The target was a bacterial protein annotated as SIGNAL peptide protein, possibly a single domain of it.

Target sequence: MRLIKIFVRLLLVSFSLNSFGEFKAEPTDIVGFWLSENKKGVVEIYPKGDAFEGKIVWVKDIYEGKADVKFDIHNPDKSKRKQPLIGLVNLKNFKFDGREWSGGTIYDPQKGKTYKAFMRLSKKDTMKLRGFIGISLFGRTEVWSRQKSATPDSYEKN

Starting nanobody, numbered sequentially along the chain: QVQLQESGGGLVQAGGSLRLSCAASGSTFSDNIYGWYRQAPGKQRELLASITSSGTTDYADSVKDRFTISRDNAKNTVYLQINSLKPEDTAVYYCNSLDMLTDEPDEPYWGQGTQVTVSS

Structure prediction before any mutation:
């Protein structure tokens, strides 16, 4: 009885310590394919100079045959409204500072709005992206999930 | 769950300075975003400053020349240095904390507040 309780406490303490501050991201951990929270798009994040960028590489409506192409129709610059969503660079100028990728922006083509943002990894395959205008406490956090390819894992057969 | 305790308020003459402290417990301090707010009687709560886990700061325009937010991860404490105090700065000052790594990343935790009173 007592030995089992001690063993369980040691396991709980070990798991708690491993959960708190255990995952230490490296700059390139952000690289790859990320499914947005609403699952309508995949963004490929890649290095660009001393920063990181991301481009839309998959759009649900296109993949499901509901459209052949989707355009950036809500862009505040009317001259850009005919640019395709696939290939659109919507994440710009993120730099790693030892804990997060910050100082960058996210463009939301559904709303035609650009937000300041930063990204944290809670796990290797889970990103928390916080977008805001003005002060970051007034923002919103999205949860993005890592994918093996541009096509979401849920659509690929094993 | 994060618990927050503000301190360092009190009575101060106009032109004076105070350093407010927000001691945090109950979760991973280093991963959280912290903010300082104030609320004067009969007014809405006002966001003053924020600091991210990486130490990036933002300020309301009304205070950016006089207030400084900082954090000390070794002490699990967030500070607000408030300088050149005016009677209009009289309010209850609150800290809050946001843990964006949780399942409810937009739900902040609040402290109880500390009173700052500025006399002329």
């Amino acid at each position: 009885m007592r030995l089992i309780k001690i063993f369980v406490r040691l396991l709980l303490v070990s798991f708690s310590l491993n959960s708190f501050g255990e995952f230490k991201a490296e700059p390139t951990d952000i690289v790859g394919f990320w499914l947005s929270e609403n699952k309508k798009g995949v963004v490929e994040i890649y290095p660009k100079g001393d920063a990181f960028e991301g481009k839309i590489v998959w759009v649900k409506d296109i993949y499901e045959g509901k459209a052949d192409v989707k355009f950036d129709i809500h862009n505040p610059d009317k001259s850009k409204r005919k640019q395709p969503l696939i290939g659109l660079v919507n994440l710009k100028n993120f730099k790693f500072d030892g804990r997060e990728w910050s100082g960058g922006t996210i463009y939301d083509p559904q709303k035609g709005k650009t937000y300041k943002a930063f990204m944290r990894l809670s796990k290797k395959d889970t990103m928390k992206l916080r977008g805001f205008i003005g002060i970051s406490l007034f923002g919103r956090t999205e949860v993005w999930s890592r994918q093996k390819s541009a096509t979401p894992d849920s659509y690929e057969k094993n | 769950q994060v618990q927050l305790q503000e301190s360092g308020g009190g009575l101060v003459q106009a032109g004076g300075s105070l350093r407010l402290s927000c001691a945090a417990s109950g979760s991973t301090f280093s991963d959280n975003i912290y903010g300082w707010y104030r609320q004067a009687p009969g007014k809405q709560r006002e966001l003053l400053a924020s600091i991210t886990s990486s130490g990036t700061t933002d300020y309301a325009d009304s205070v950016k020349d006089r207030f400084t937010i900082s954090r000390d991860n070794a002490k699990n404490t967030v500070y607000l240095q408030i300088n050149s105090l005016k009677p209009e700065d009289t309010a209850v000052y609150y800290c809050n904390s946001l843990d964006m790594l949780t399942d409810e990343p937009d739900e902040p935790y609040w402290g109880q507040g500390t009173q700052v009173t500025v006399s002329s």

All structures and binding outcomes described here were predicted by computer, not measured.

The first candidate was S54F, in CDR2, and my read of the prediction was a probable loss in affinity. The binder's Ser54 had rested against the target's Glu100 and hydrogen-bonded to it. With phenylalanine, the nanobody could not be placed reliably. A bulky ring with no hydroxyl was presumably a poor partner for the carboxylate, and the starting design was kept.

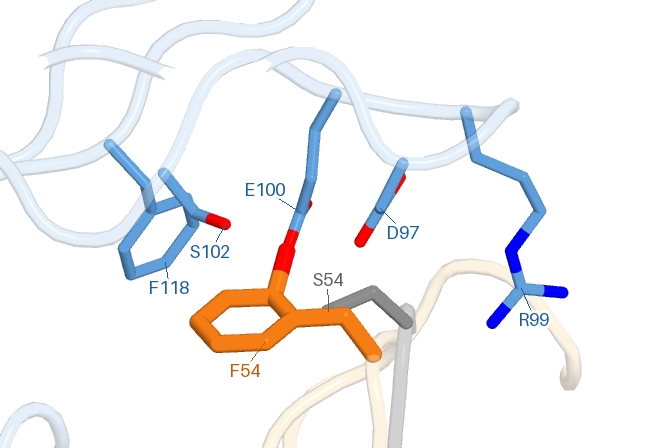
S54F beside target Asp97, Arg99, Glu100, Ser102 and Phe118, with the old side chain in gray, the new one in orange and target residues in blue. Throughout, dashed lines are the polar contacts of just the one model drawn; some don't hold up in repeat predictions, and the text doesn't count them.

In the presence of L101P+T102V, in CDR3, predicted binding appeared diminished. Both original residues had made backbone hydrogen bonds to the target's Lys128, and Leu101 also lay against target Arg120, Ser122 and Lys128. The candidate had no dependable docked position and was dropped. Proline lacks an amide hydrogen and restricts the backbone, while valine removes threonine's hydroxyl, so either mutation could have been responsible.

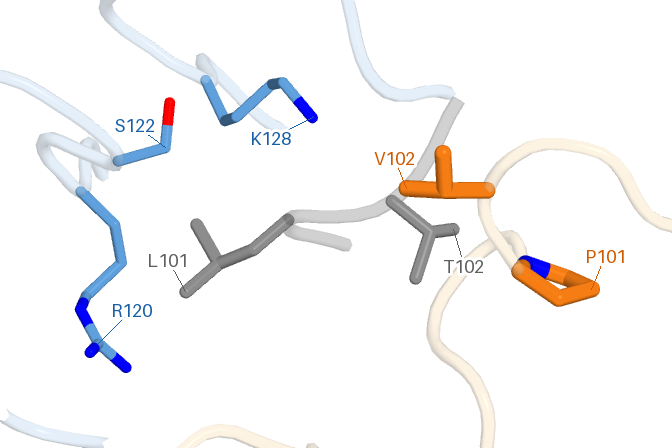
L101P+T102V laid onto the earlier design's pose, near target Arg120, Ser122 and Lys128.

Per the model, binding after I33L, in CDR1, moved neither up nor down. The binder's Ile33 had sat against the target's Phe118 and Leu137, and leucine kept both while also reaching Ser136. This hydrophobic patch seemed to accept either isomer, so the extra contact brought no evident benefit. Ile33 stayed.

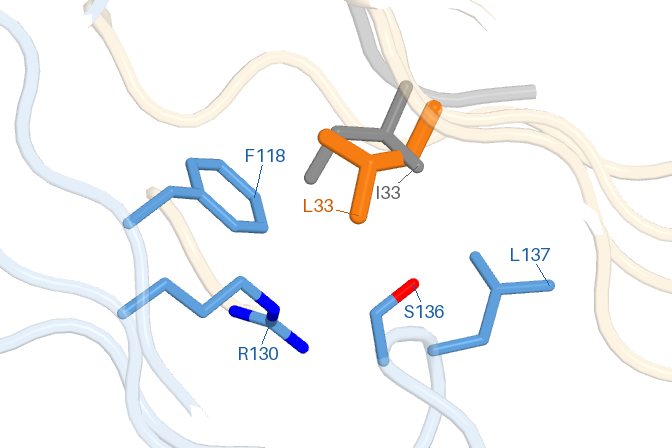
I33L with target Phe118, Arg130, Ser136 and Leu137.

For P105A, in CDR3, the prediction pointed to a probable drop in affinity. The binder's Pro105 had leaned on the target's Thr141, and with alanine the binding mode became uncertain. Proline both offers a nonpolar surface and limits a loop's flexibility, and alanine may have given up some of each. The mutation was discarded.

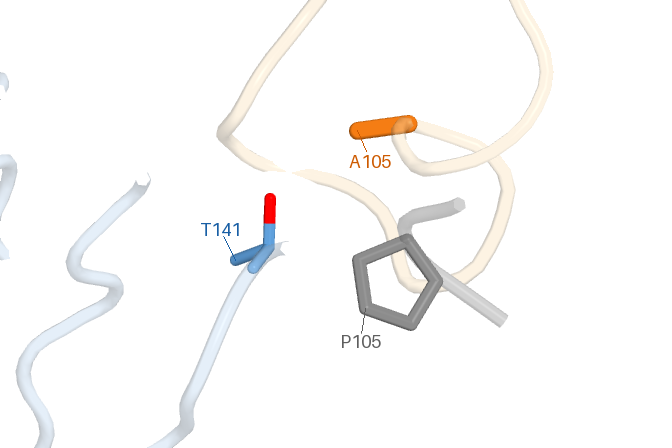
P105A next to target Thr141.

With T102M, computed binding also appeared weaker, and threonine was retained. The binder's Thr102 had held the target's Lys128 through a backbone hydrogen bond, whereas the methionine version gave no trustworthy complex. Methionine could in principle make the same bond, so the contact alone did not explain this. A short side chain with a hydroxyl may have suited the local loop shape better.

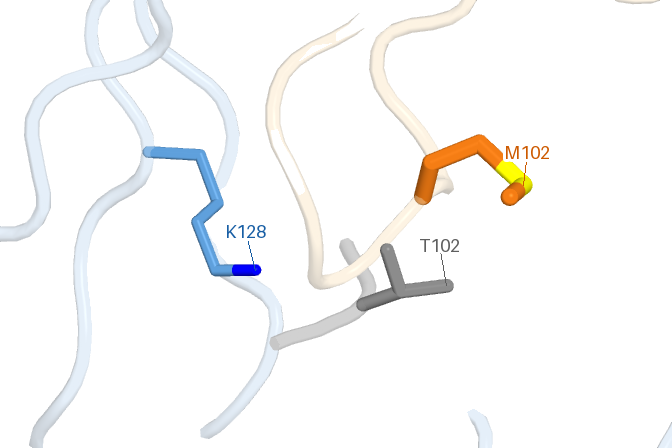
T102M near target Lys128.

After M100D, in CDR3, modelled binding moved downward. The binder's Met100 had nestled among the target's Phe118, Arg120, Lys128 and Thr141, with a backbone hydrogen bond to Lys128. Aspartate might look attractive beside arginine and lysine, but it left the nanobody without a clear placement and was rejected. Those basic residues have long nonpolar stems, which, together with the phenylalanine ring, probably favored a flexible hydrophobic partner over a short charged one.

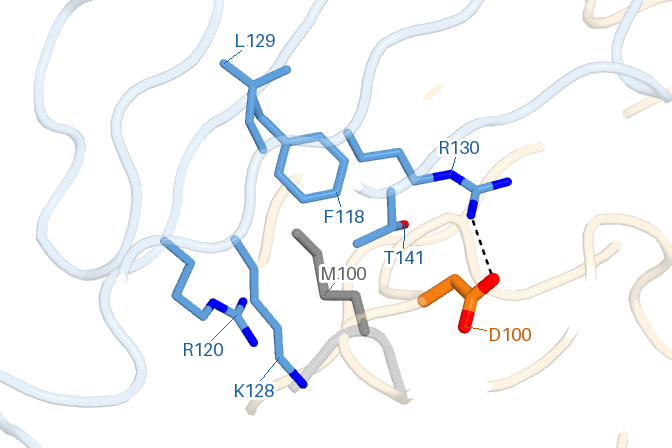
M100D among target Phe118, Arg120, Lys128, Leu129, Arg130 and Thr141.

I read the prediction for D106E, also in CDR3, as a likely loss in affinity. The binder's Asp106 had formed a salt bridge with the target's Arg130, lain against Arg140 and hydrogen-bonded to the backbone of Thr141. Glutamate kept the charge, yet no reliable complex emerged. Its extra methylene may have pushed the carboxylate beyond the spot where it could satisfy these partners together. Aspartate stayed.

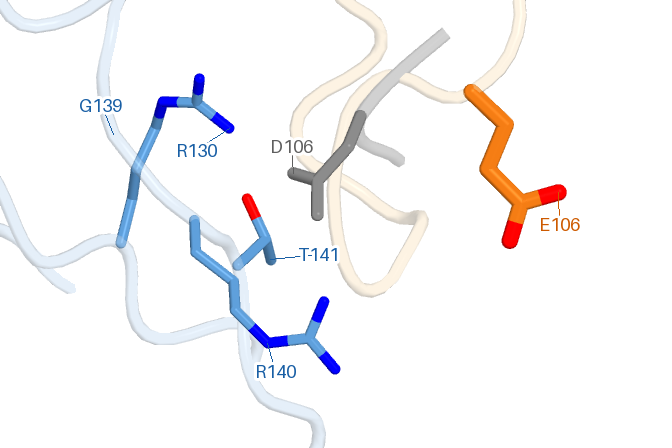
D106E laid onto the earlier design's pose, with target Arg130, Gly139, Arg140 and Thr141.

With P105L in place, predicted binding appeared reduced. Leucine offered more nonpolar surface than proline for the target's Thr141, but the docking was again unresolved. Since both alanine and leucine had fared worse, proline's particular shape and backbone constraint seemed more important than hydrophobicity alone. The starting sequence remained the best design so far.

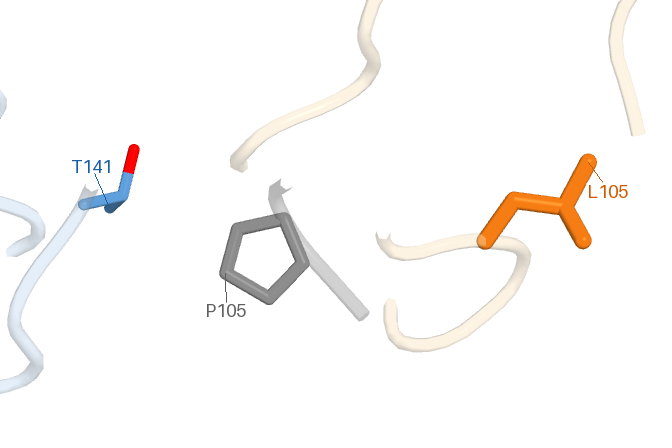
P105L laid onto the earlier design's pose, beside target Thr141.

According to the model, binding after P108Q, late in CDR3, moved upward. The binder's Pro108 had made no consistent contact, and glutamine only grazed the target's Leu137. Elsewhere, the binder's Ser50 gained a hydrogen bond to target Ser136. These small changes did not clearly account for the result, though releasing this proline may have let the loop settle more comfortably. This candidate became the best design so far.

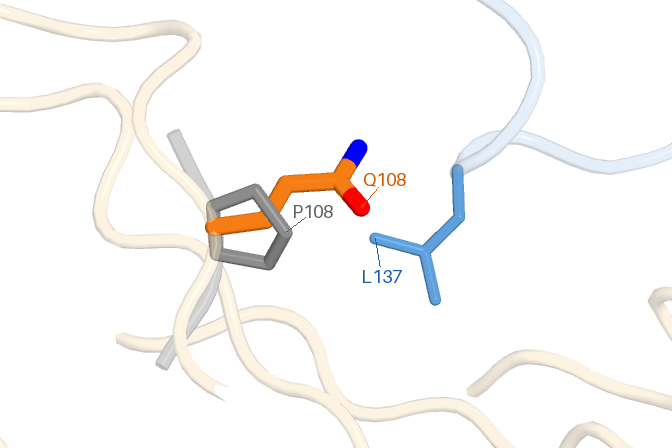
P108Q near target Leu137.

My reading of G35P, in CDR1, was a large predicted loss in affinity. The binder's Gly35 had only brushed the target's Leu137, but with proline no credible bound arrangement was found. So light a contact could hardly explain the size of the effect. More likely, proline disturbed the nanobody's backbone or crowded the space that glycine left for Leu137. Glycine was kept.

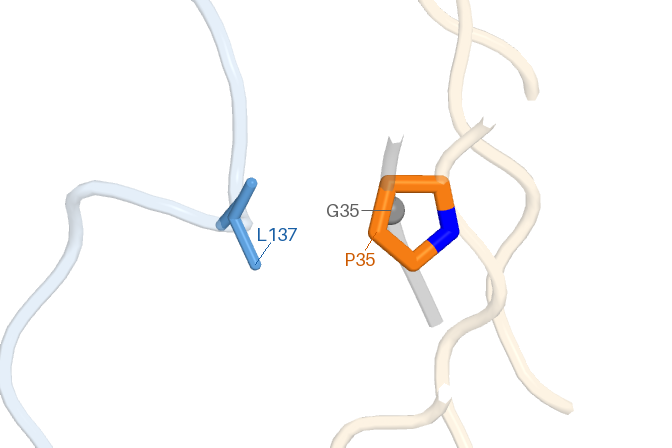
G35P near target Leu137.

In the presence of S30Q, in CDR1, computed binding appeared unaffected. The binder's Ser30 had hydrogen-bonded to the target's Arg99 through the backbone, and glutamine did the same. The side chain apparently contributed little here, and the mutation was not carried forward.

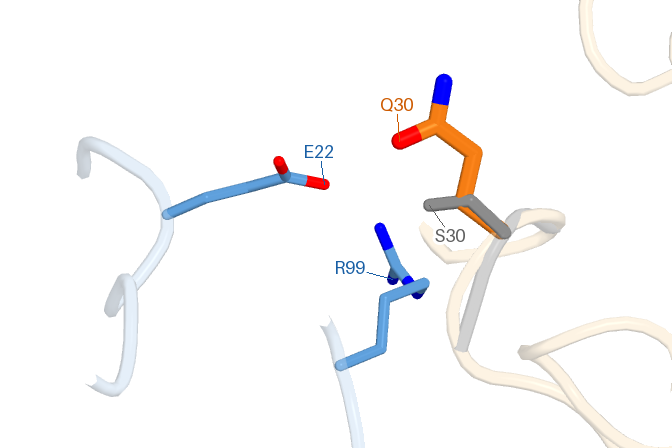
S30Q with the old binder laid onto the new pose, near target Glu22 and Arg99.

Modelled binding after S53Y+D58V, both in CDR2, moved sharply downward. The binder's Ser53 had hydrogen-bonded to the target's Glu100 and Arg120. In the best design so far, Asp58 had formed a salt bridge with target Lys116 and rested on Ile135. The candidate could not be docked with any certainty and was set aside. Tyrosine may have been too large for the serine's site, and valine could not pair with lysine, but their separate effects were unknown.

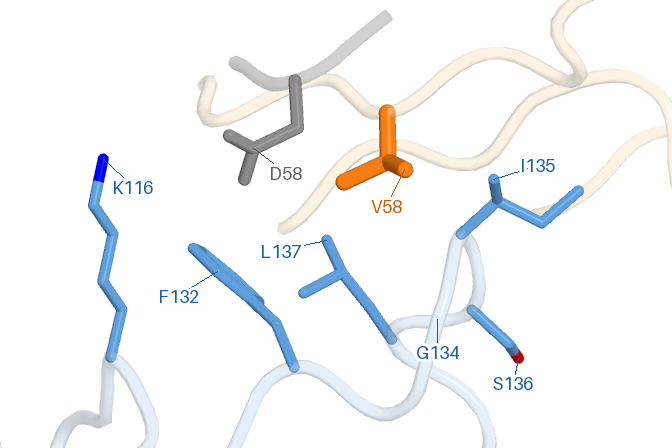
D58V with target Lys116, Phe132, Gly134, Ile135, Ser136 and Leu137.

For Y34W+D58E, in CDR1 and CDR2, I took the prediction as a probable loss in affinity. At binder position 34, tryptophan skimmed the target's Leu137 just as tyrosine had. Glu58 preserved both the salt bridge to target Lys116 and the contact with Ile135. The contacts therefore offered no explanation, and neither enlarged side chain could be singled out. Both mutations were dropped.

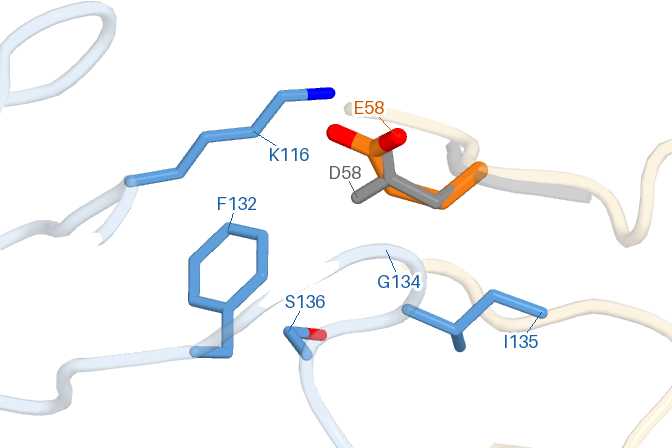
D58E with target Lys116, Phe132, Gly134, Ile135 and Ser136.

With T56N+Y59F, in CDR2, predicted binding appeared enhanced. The binder's Thr56 had lacked a regular partner, whereas asparagine hydrogen-bonded to the target's Asp97, Glu100 and Ser102. An amide can both donate and accept hydrogen bonds, which suits such a polar loop. The binder's Phe59, like the tyrosine before it, made only glancing contact with target Ile135. The new bonds were a plausible explanation, but neither mutation was tested alone. Both joined P108Q in the best design so far.

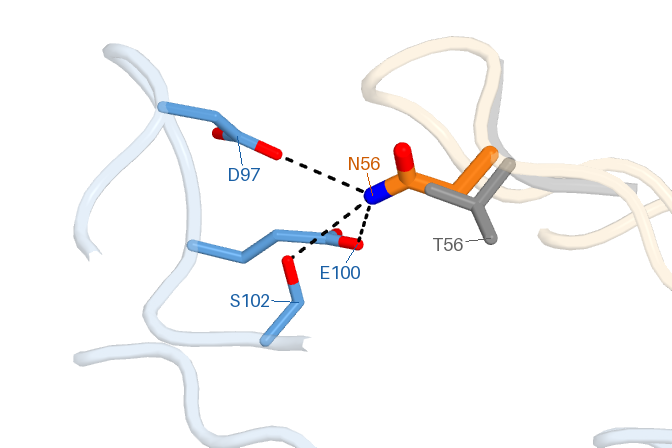
T56N with target Asp97, Glu100 and Ser102.

Per the model, binding after L101Q went down. Glutamine kept the backbone hydrogen bond to the target's Lys128 and the contact with Ser122, but lost leucine's close fit against Arg120 and Lys128. The binder's Ser30 regained its intermittent backbone bond to target Arg99, which evidently did not compensate. As at binder position 100, the stems of these basic residues seemed to prefer a hydrophobic neighbor. Leucine stayed.

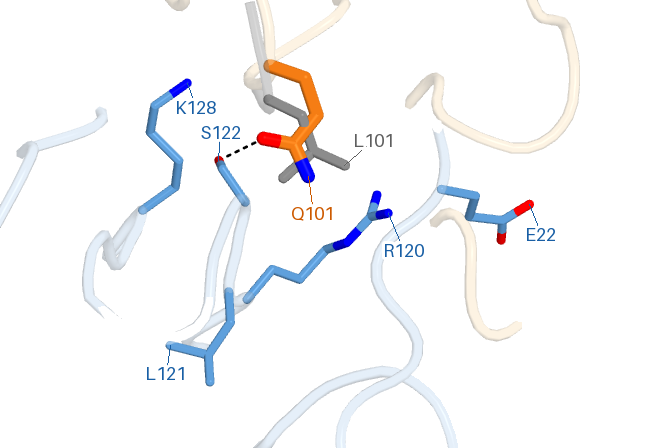
L101Q with target Glu22, Arg120, Leu121, Ser122 and Lys128.

My read on S50A, in CDR2, was a probable gain in predicted affinity. Alanine gave up the serine's hydrogen bond to the target's Ser136 but stayed against Leu137, and the backbone bond from binder Ser30 to target Arg99 reappeared. A hydroxyl beside a leucine may cost more to strip of water than its hydrogen bond repays, so a methyl group was plausibly the better match. S50A was added to the best design so far.

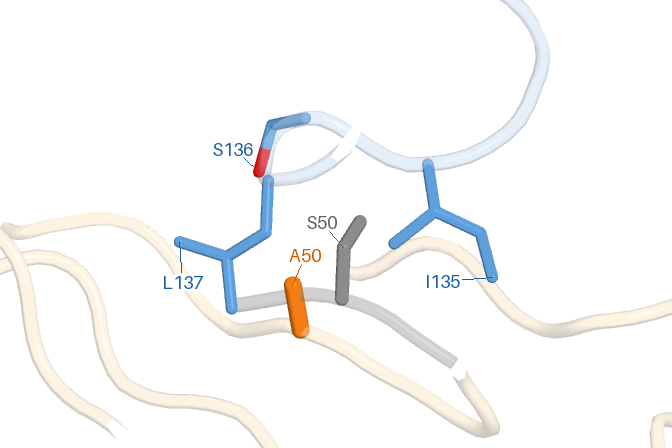
S50A with target Ile135, Ser136 and Leu137.

In the presence of T102S+E107I, in CDR3, computed binding appeared unchanged. Serine at binder position 102 kept the backbone hydrogen bond to the target's Lys128, and neither glutamate nor isoleucine at position 107 engaged the target consistently. This fit the idea that position 102 suited a small hydroxyl-bearing residue, although the paired mutations could have offset each other. Neither was adopted.

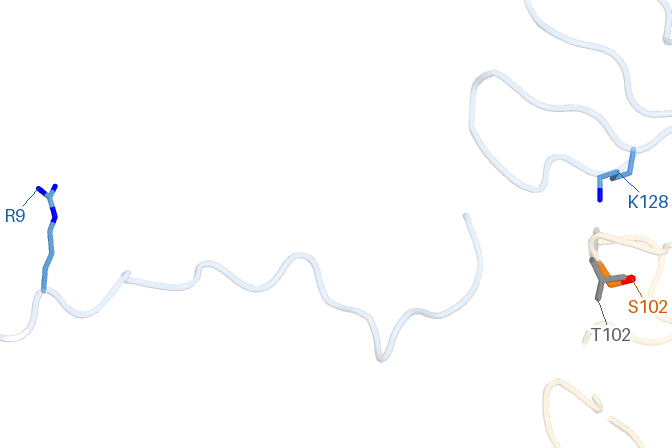
T102S near target Arg9 and Lys128.

The best design overall carried S50A+T56N+Y59F+P108Q. It was predicted to bind far better than the starting nanobody, with a confidently modelled interface.

Final sequence: QVQLQESGGGLVQAGGSLRLSCAASGSTFSDNIYGWYRQAPGKQRELLAAITSSGNTDFADSVKDRFTISRDNAKNTVYLQINSLKPEDTAVYYCNSLDMLTDEPDEQYWGQGTQVTVSS

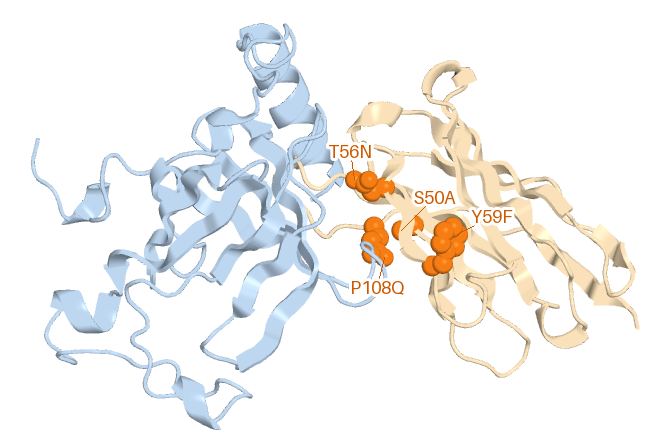
The whole final complex, with the target in pale blue, the binder in pale orange and side chains that differ from the start as orange spheres.

Taken together, the predictions favored hydrophobic cover for the target's Phe118 and the Ile135, Leu137 and Phe138 patch. The binder supplied this with Ile33 (or leucine), Leu47, Leu98 and a small Ala50. They also favored the nonpolar Met100 and Leu101 against the stems of target Arg120 and Lys128, with binder positions 100 to 102 making backbone hydrogen bonds to Lys128. Position 102 did best as threonine or serine, and position 105 as proline against target Thr141. Glutamine was preferred to proline at 108.

Around the target's Asp97, Glu100 and Ser102, the predictions favored compact polar side chains, provided by binder Thr52, Ser53, Ser54 and Asn56. Binder aspartates supplied the salt bridges: Asp31 to target Arg99 and Arg120, Asp58 to Lys116, and Asp106 to Arg130. The changes to avoid, on these predictions, were an aromatic ring at binder position 54, proline at 35, a charged or polar replacement at 100 or 101, methionine at 102, alanine or leucine at 105, and a longer acid at 106. The pairs L101P+T102V, S53Y+D58V and Y34W+D58E were also disfavored, though only tested as pairs.